User: The target is a winged helix-turn-helix domain-containing protein from Methanobrevibacter, with a nanobody site spanning helices, strands and loops.

Target: MLFDIPLCTIIEDEEISDEELEKLLDELEDLTDEKQDMEIISLLSRSKKRLEVLESLKNENKIPSVISKDINDSSHHISKYLKTLKESGLVVCLNENDKRYRYYSITPKGTKYLNIVKNKK

Starting nanobody: QVQLQESGGGLVQPGGSLRLSCAASGSSFKDKIMGWYRQAPGKQREQVATINHQGNPYYADSVKGRFTISRDNAKNTVYLQMNSLKPEDTAVYYCNAREQLSGGGSKESWGQGTQVTVSS

The two are predicted to dock like this:
């Protein structure tokens, strides 16, 4: 129907048929992009503390104890917030191979979503 | 893909200064966390300084107050100004570019390194 290209022709061209790729790409691209945005915005909107952690890192790389003081919360909670933020790509640990001093930095994605959530149009 | 080229290394006396440059080619320089690392003979590579996309630096304790990292996004270049150099600063210095990926991984690019030797 949208294409009549045999399977071996698709494989030989290093690409499936344009029509088969179209179906796959349309579903994956739309879902991943929109879903990621909604998940990150929801994460930050549901937790003022995670937003505060992100803001604490806006201008300076910090270890968890400094973040804990900045936002007035326990070290245990800070570790949980940082884990979630890191898993979403919003912060990064600068020295993951050294557990003595774990310095965190906001990422470009972190800055983007911090601005989105704090600066509603 | 980012390619990194360091320059500015050399031989200098204790107490002297050097300025390292790292020119990046490729897209998205302004969105990278840039850094300088060093490796002395027989030692593991260690972080010296980083600077995130907004200009927020981090320094290892051994260089804080003596080294300054900066970036120029218009020139796709990151710098390391090294003052009050000591023999202990002798190493090959590497430029690094890092991008944090969703899911916890990271994507890194490394330069080939430039030698800094501090000796009288």
């Amino acid at each position: 129907m949208l294409f009549d290209i045999p399977l071996c022709t698709i494989i030989e061209d290093e690409e499936i048929s344009d029509e088969e790729l179209e179906k796959l790409l349309d579903e994956l691209e739309d879902l991943t992009d929109e879903k990621q945005d909604m998940e990150i915005i929801s994460l930050l909107s549901r937790s003022k503390k995670r937003l505060e952690v992100l803001e604490s890192l806006k201008n300076e790389n910090k270890i968890p104890s400094v973040i804990s003081k900045d936002i007035n919360d326990s070290s245990h909670h800070i570790s949980k917030y940082l884990k979630t933020l890191k898993e979403s790509g919003l912060v990064v640990c600068l020295n993951e191979n050294d557990k003595r001093y774990r310095y965190y930095s906001i990422t470009p994605k972190g800055t983007k979503y911090l601005n989105i959530v704090k600066n509603k149009k | 893909q980012v390619q990194l080229q360091e320059s500015g290394g050399g031989l200098v006396q204790p107490g002297g200064s050097l300025r390292l440059s790292c020119a990046a080619s490729g897209s998205s320089f302004k969105d990278k966390i840039m850094g300088w690392y060093r490796q002395a003979p027989g030692k593991q590579r260690e972080q010296v300084a980083t600077i995130n996309h907004q200009g927020n630096p981090y320094y290892a304790d051994s260089v804080k107050g003596r080294f300054t990292i900066s970036r120029d996004n218009a020139k796709n270049t990151v710098y390391l100004q090294m003052n009050s150099l000591k023999p202990e600063d002798t190493a090959v210095y590497y430029c690094n570019a890092r991008e944090q990926l969703s899911g916890g991984g990271s994507k890194e690019s490394w330069g080939q390194g430039t030698q800094v030797t501090v000796s009288s």

How do they meet?

Model: Numbering sequentially along each chain, the binder's CDR2 meets target Asn61, Leu94, Tyr103, Ser105 through Pro108, and Thr111. CDR3 reaches target residues including Gln36, Glu87 and Val92. All structures and binding outcomes here are computed rather than measured, and may be mistaken.

User: What about changing binder Thr50 to Glu and Tyr58 to Gln?

Model: Thr50 grazes target Leu94, and Tyr58 rests against Leu94 and Tyr103. Predicted binding is weaker than at the start. Glu50 meets Leu94 and Gln58 keeps both partners, but binder Gln100 leaves target Thr107. Polar replacements may suit this hydrophobic patch poorly.

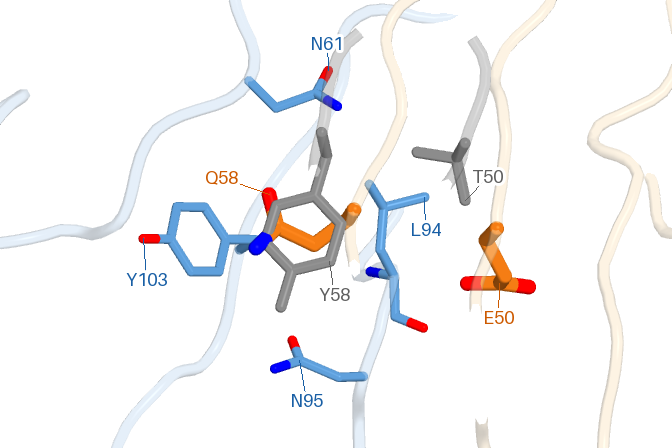
Thr50 to Glu and Tyr58 to Gln near target Leu94 and Tyr103, with old side chains gray, new ones orange and target residues blue. Dashes in these pictures mark polar contacts in a single prediction; a bond that most other predictions lack is treated as absent in the text.

User: And Asn56 to Phe?

Model: Asn56 skims the target's Asn59 to Asn61 loop. Predicted binding is about the same, so the starting design remains the current lead. Phe56 lies against Asn59 and Glu60 and its backbone hydrogen-bonds to Asn61, without evident benefit.

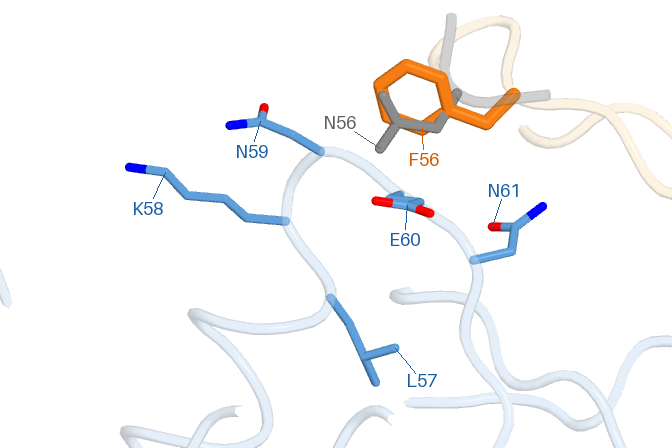
Asn56 to Phe beside target Asn59, Glu60 and Asn61.

User: His53 to Gln with Ser102 to Ala?

Model: His53 covers target Ile106, Thr107 and Pro108 and hydrogen-bonds to Thr111; Ser102 bonds to target Gln36 and Lys109. This variant is expected to be a far weaker binder. It has no reliable placement, and losing either the ring or the hydroxyl could be responsible.

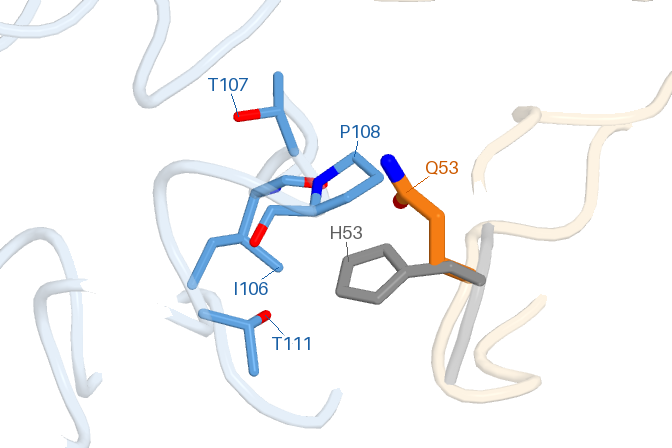
His53 to Gln, overlaid on the earlier pose, near target Pro108 and Thr111.

User: His53 to Trp with Gly105 to Ile?

Model: His53 has those same contacts, while Gly105 has no steady partner. The variant is predicted to bind more tightly and becomes the current lead. Trp53 hydrogen-bonds to the target's Ile106 backbone and covers Thr107, Pro108 and Thr111, though binder Pro57 loses its bond to target Asn61. Ile105 stays unengaged, so the larger ring is the likelier cause, although it is not isolated.

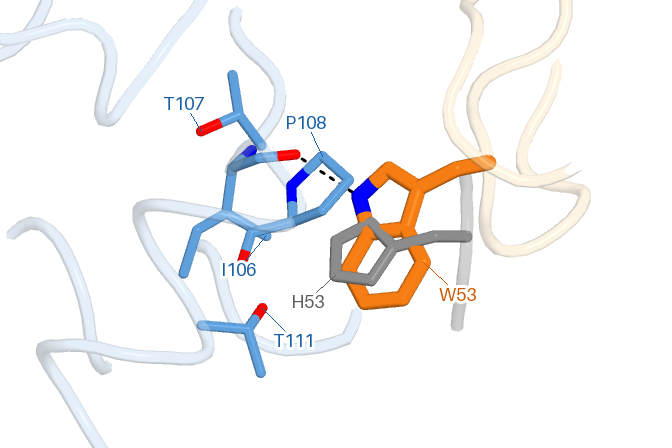
His53 to Trp near target Ile106, Thr107, Pro108 and Thr111.

User: Asp31 to Gly and Arg98 to Gly?

Model: Asp31 brushes target Pro108, and Arg98 hydrogen-bonds to the target backbone at Cys93 and Leu94. Predicted binding is weaker. Gly31 still brushes Pro108, but Gly98 holds nothing, and binder Gln100 leaves target Thr107. These losses may outweigh a new bond from binder Gly104 to target Glu87.

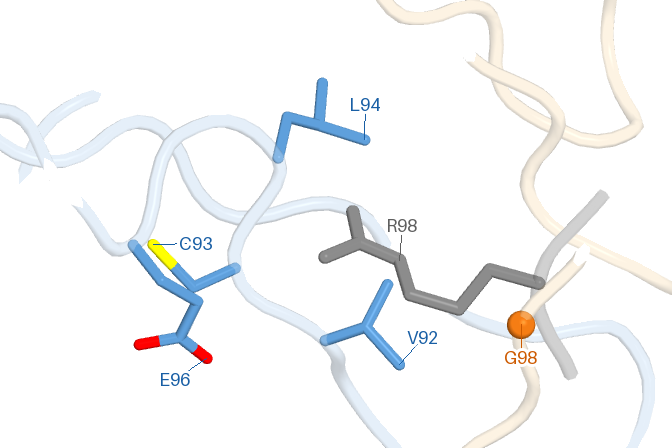
Arg98 to Gly near target Cys93 and Leu94.

User: Tyr58 to Ser and Arg98 to Leu?

Model: Tyr58 sits against target Leu94, Asn95 and Tyr103, while Arg98 makes those backbone bonds. The variant is predicted to bind far more weakly. Its placement is uncertain; plausibly serine is too small, leucine cannot replace the bonds, or both.

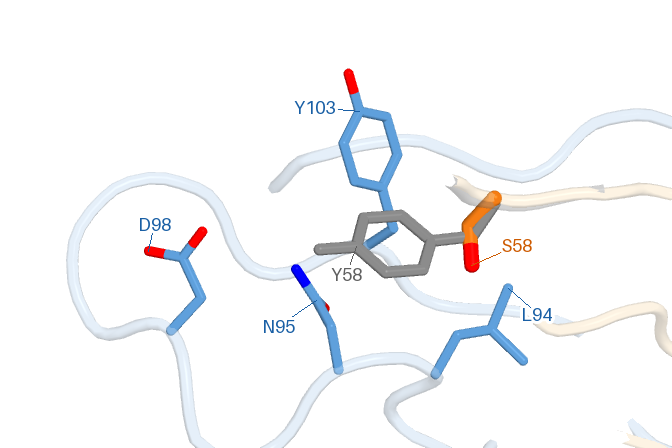
Tyr58 to Ser, overlaid on the earlier pose, near target Leu94 and Tyr103.

User: What does Gln54 to Leu do?

Model: Gln54 hydrogen-bonds to the target's Lys58 backbone. With leucine, predicted binding is weaker. Leu54 only skims target Lys58 and Asn59, and its side chain cannot hydrogen-bond, which probably explains the decline.

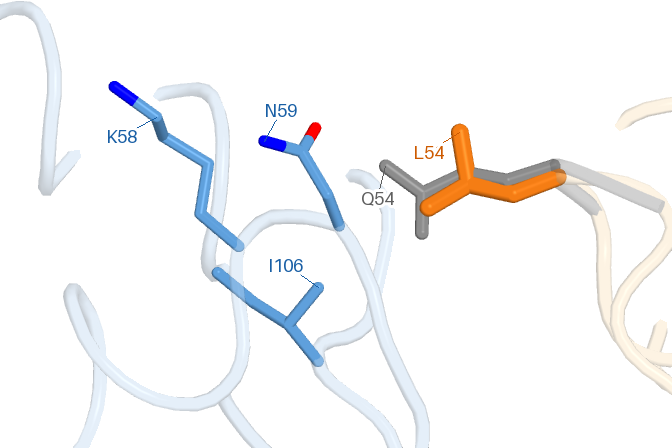
Gln54 to Leu near target Lys58 and Asn59.

User: Gly103 to Arg and Gly104 to Ser?

Model: Gly103 shares a backbone hydrogen bond with target Glu87; Gly104 grazes Lys86 and Glu87. A weaker binder is expected. The pose shifts, Arg103 makes only glancing contacts, Ser104 makes no steady ones, and binder Arg98 loses its bond to target Leu94. The loop may need glycine's flexibility at 103.

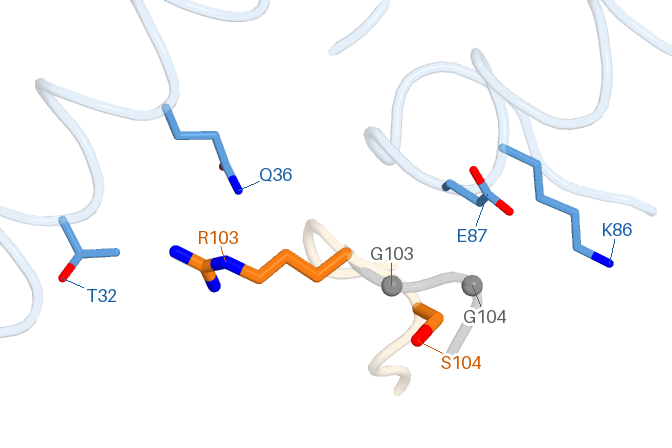
Gly103 to Arg and Gly104 to Ser near target Gln36 and Glu87.

User: Trp53 to Gln alone?

Model: Trp53 bonds to target Ile106 and covers Thr107, Pro108 and Thr111. Predicted binding is far weaker. Gln53 bonds to the Thr107 backbone and touches Pro108, while binder Arg98 loses its bond to target Leu94. A hydrogen bond apparently cannot substitute for a broad ring.

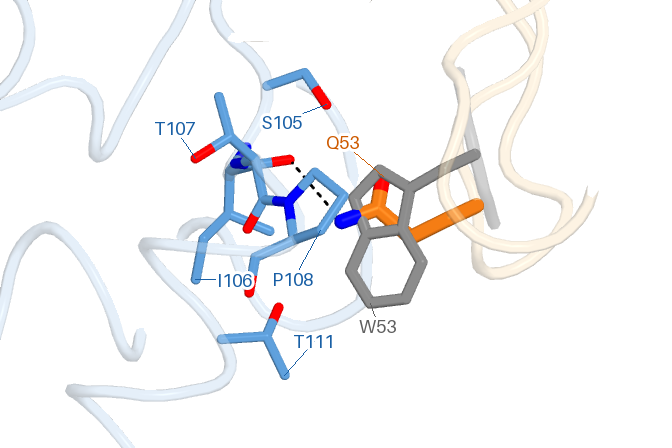
Trp53 to Gln near target Ile106, Thr107 and Pro108.

User: Pro57 to Tyr and Gln100 to His?

Model: Pro57 lightly touches target Asn61; Gln100 lies across target Gly89, Val92 and Thr107. This pair is predicted to bind much more weakly. Tyr57's backbone bonds to Asn61, but binder Asn52 and Asn56 lose their bonds there, and His100 keeps only Val92. Either disruption could matter.

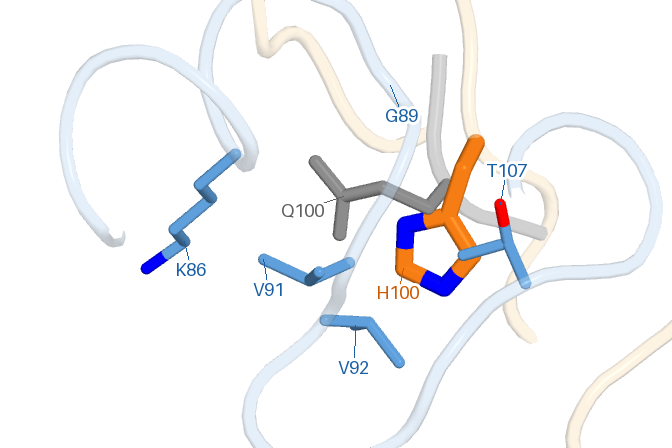
Gln100 to His near target Gly89, Val92 and Thr107.

User: Leu101 to Ile?

Model: Leu101 hardly reaches target Lys86 and Gly89. Predicted binding is essentially unchanged, and leucine stays. Ile101 has no lasting contact, suggesting this side chain contributes little.

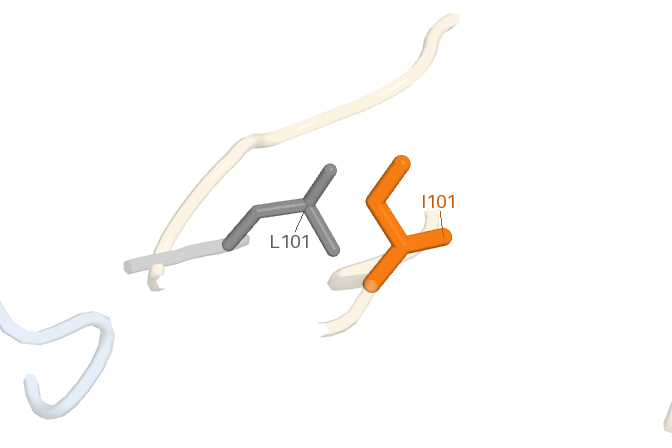
Leu101 to Ile, with the old binder overlaid on the new pose.

User: Asn52 to Ile and Gly104 to Glu?

Model: Asn52 hydrogen-bonds to target Asn61 and Ser105; Gly104 skims target Lys86 and Glu87. The variant is expected to be a weaker binder. In a shifted pose, Ile52 meets target Val92 and Thr107, Glu104 has no steady partner, and binder Trp53 loses most of its contacts. Asn52 may help position that ring.

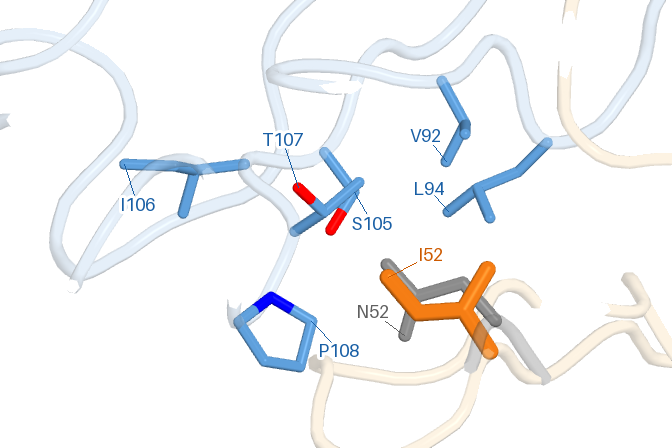
Asn52 to Ile near target Val92 and Ser105, with the old binder overlaid on the new pose.

User: Ile33 to Leu and Tyr58 to Trp?

Model: Ile33 touches target Val92 and Leu94; Tyr58 touches Leu94, Asn95 and Tyr103. Predicted binding is stronger, making this the current lead. Both replacements keep those partners. Binder Thr50 and Gly104 gain bonds to the target backbone, while Trp53 and Arg98 each lose one. The larger ring at 58 may help, but neither change is tested alone.

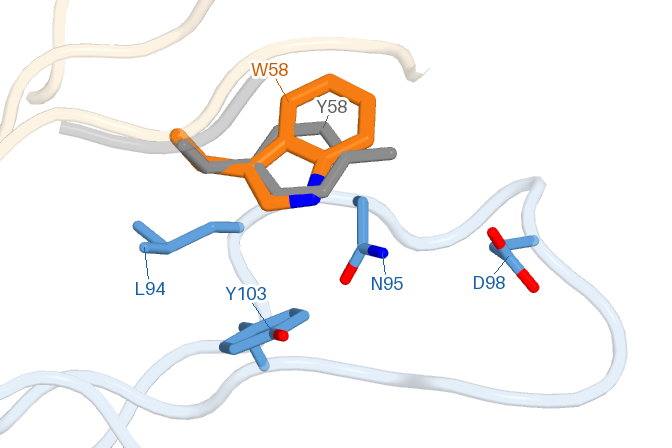
Tyr58 to Trp near target Leu94, Asn95 and Tyr103.

User: Gly103 to Pro?

Model: Gly103 bonds backbone to backbone with target Glu87. The variant is predicted to bind more weakly. Pro103 rests on target Ser88 instead, and binder Ser102 and Gly104 lose their bonds to target Gln36 and Glu87, respectively. Rigid and lacking an amide hydrogen, proline probably disturbs the loop.

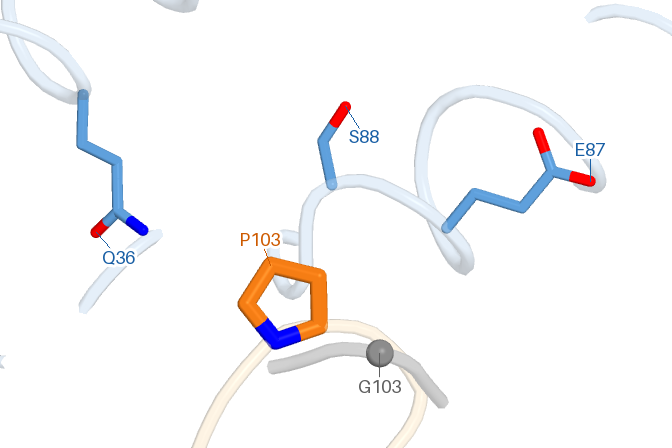
Gly103 to Pro near target Glu87 and Ser88, with the old binder overlaid on the new pose.

User: Met34 to Val and Gly104 to Pro?

Model: Met34 has no steady target contact; Gly104 bonds to the target's Glu87 backbone. Predicted binding hardly moves, and neither change is kept. Val34 remains unengaged, while Pro104 leans on Glu87, perhaps offsetting the lost bond.

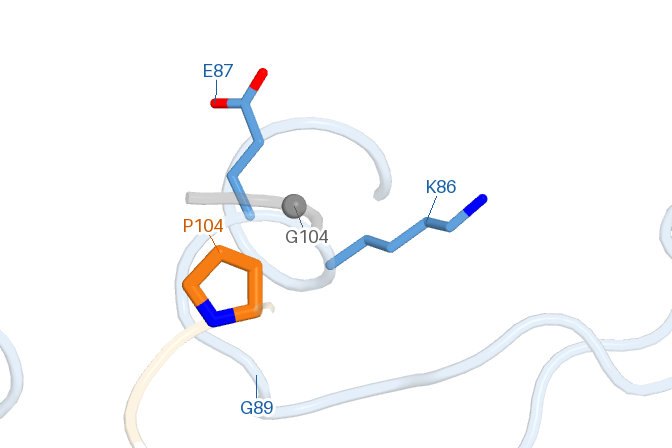
Gly104 to Pro near target Lys86 and Glu87.

User: Ser102 to Thr?

Model: Ser102 hydrogen-bonds to target Gln36. Similar binding is expected, so serine stays. Thr102 keeps the bond and adds some packing there, suggesting either hydroxyl serves.

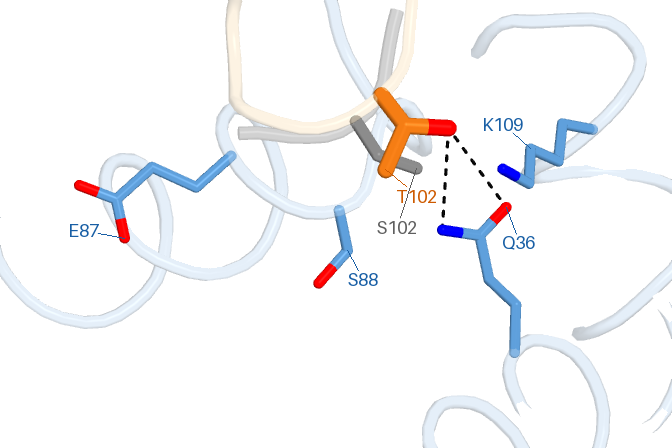
Ser102 to Thr near target Gln36 and Lys109.

User: Leu33 to Asp?

Model: Leu33 sits against target Val92 and Leu94. The variant is predicted to bind more tightly and becomes the current lead. Asp33 only grazes them, but binder Trp53 regains target Ile106 and Thr111, and binder Gln100 gains Val92. Other contacts disappear, including binder Trp58's with Leu94. The interface may settle more favorably, though the contacts do not clearly explain the gain.

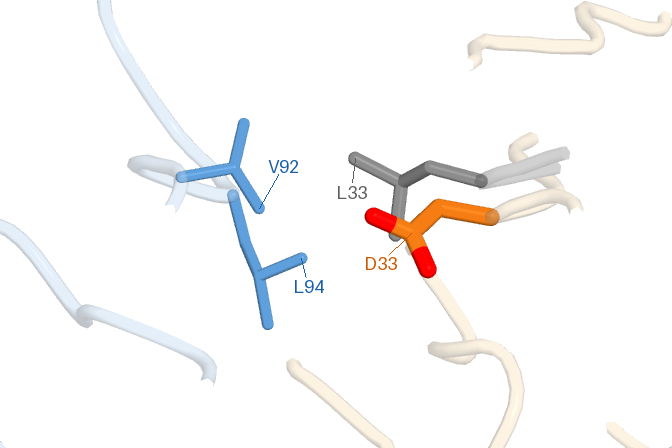
Leu33 to Asp near target Val92 and Leu94.

User: Trp53 to Leu and Gly104 to Asn?

Model: Trp53 engages target Ile106 through Pro108 and Thr111; Gly104 bonds to target Glu87. Predicted binding is far weaker. No dependable pose emerges. Losing the ring is a likely cause, given the glutamine result, but Asn104 may contribute.

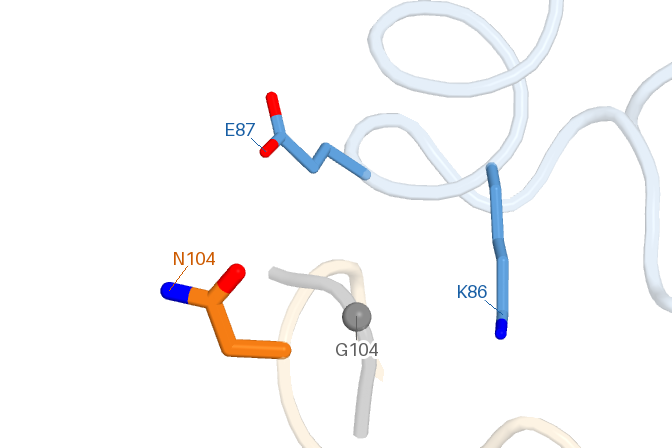
Gly104 to Asn, overlaid on the earlier pose, near target Lys86 and Glu87.

User: Which design comes out best?

Model: The current lead, expected to bind far more tightly than the start, carries Ile33 to Asp, His53 to Trp, Tyr58 to Trp and Gly105 to Ile.

Final nanobody: QVQLQESGGGLVQPGGSLRLSCAASGSSFKDKDMGWYRQAPGKQREQVATINWQGNPWYADSVKGRFTISRDNAKNTVYLQMNSLKPEDTAVYYCNAREQLSGGISKESWGQGTQVTVSS

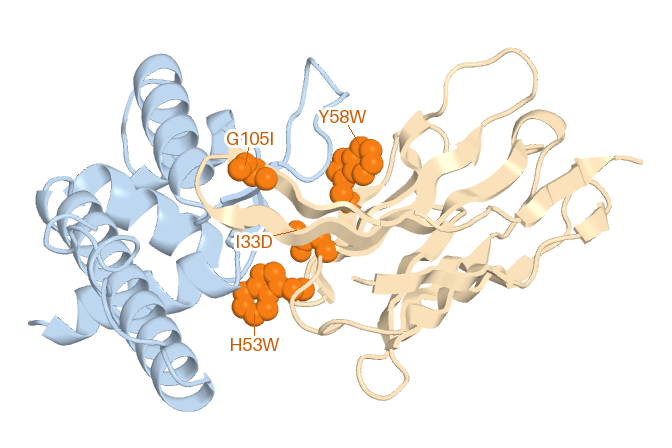
The final complex, with the target pale blue, the binder pale orange and changed side chains as orange spheres.

User: What does this target want from a binder?

Model: The predictions favor an interface centered on CDR2: tryptophan at 53 over target Thr107 and Pro108, a large aromatic at 58 against target Asn95 and Tyr103, and hydrogen-bonding amides at 52 and 54. In CDR3 they favor glycine at 103 and, less certainly, keeping Arg98, Gln100 and a hydroxyl at 102. At binder position 33, aspartate fares better than leucine despite touching less. They disfavor removing the ring at 53, replacing the CDR2 amides at 52 and 54 with hydrophobic side chains, and crowding or stiffening position 103 beside target Glu87.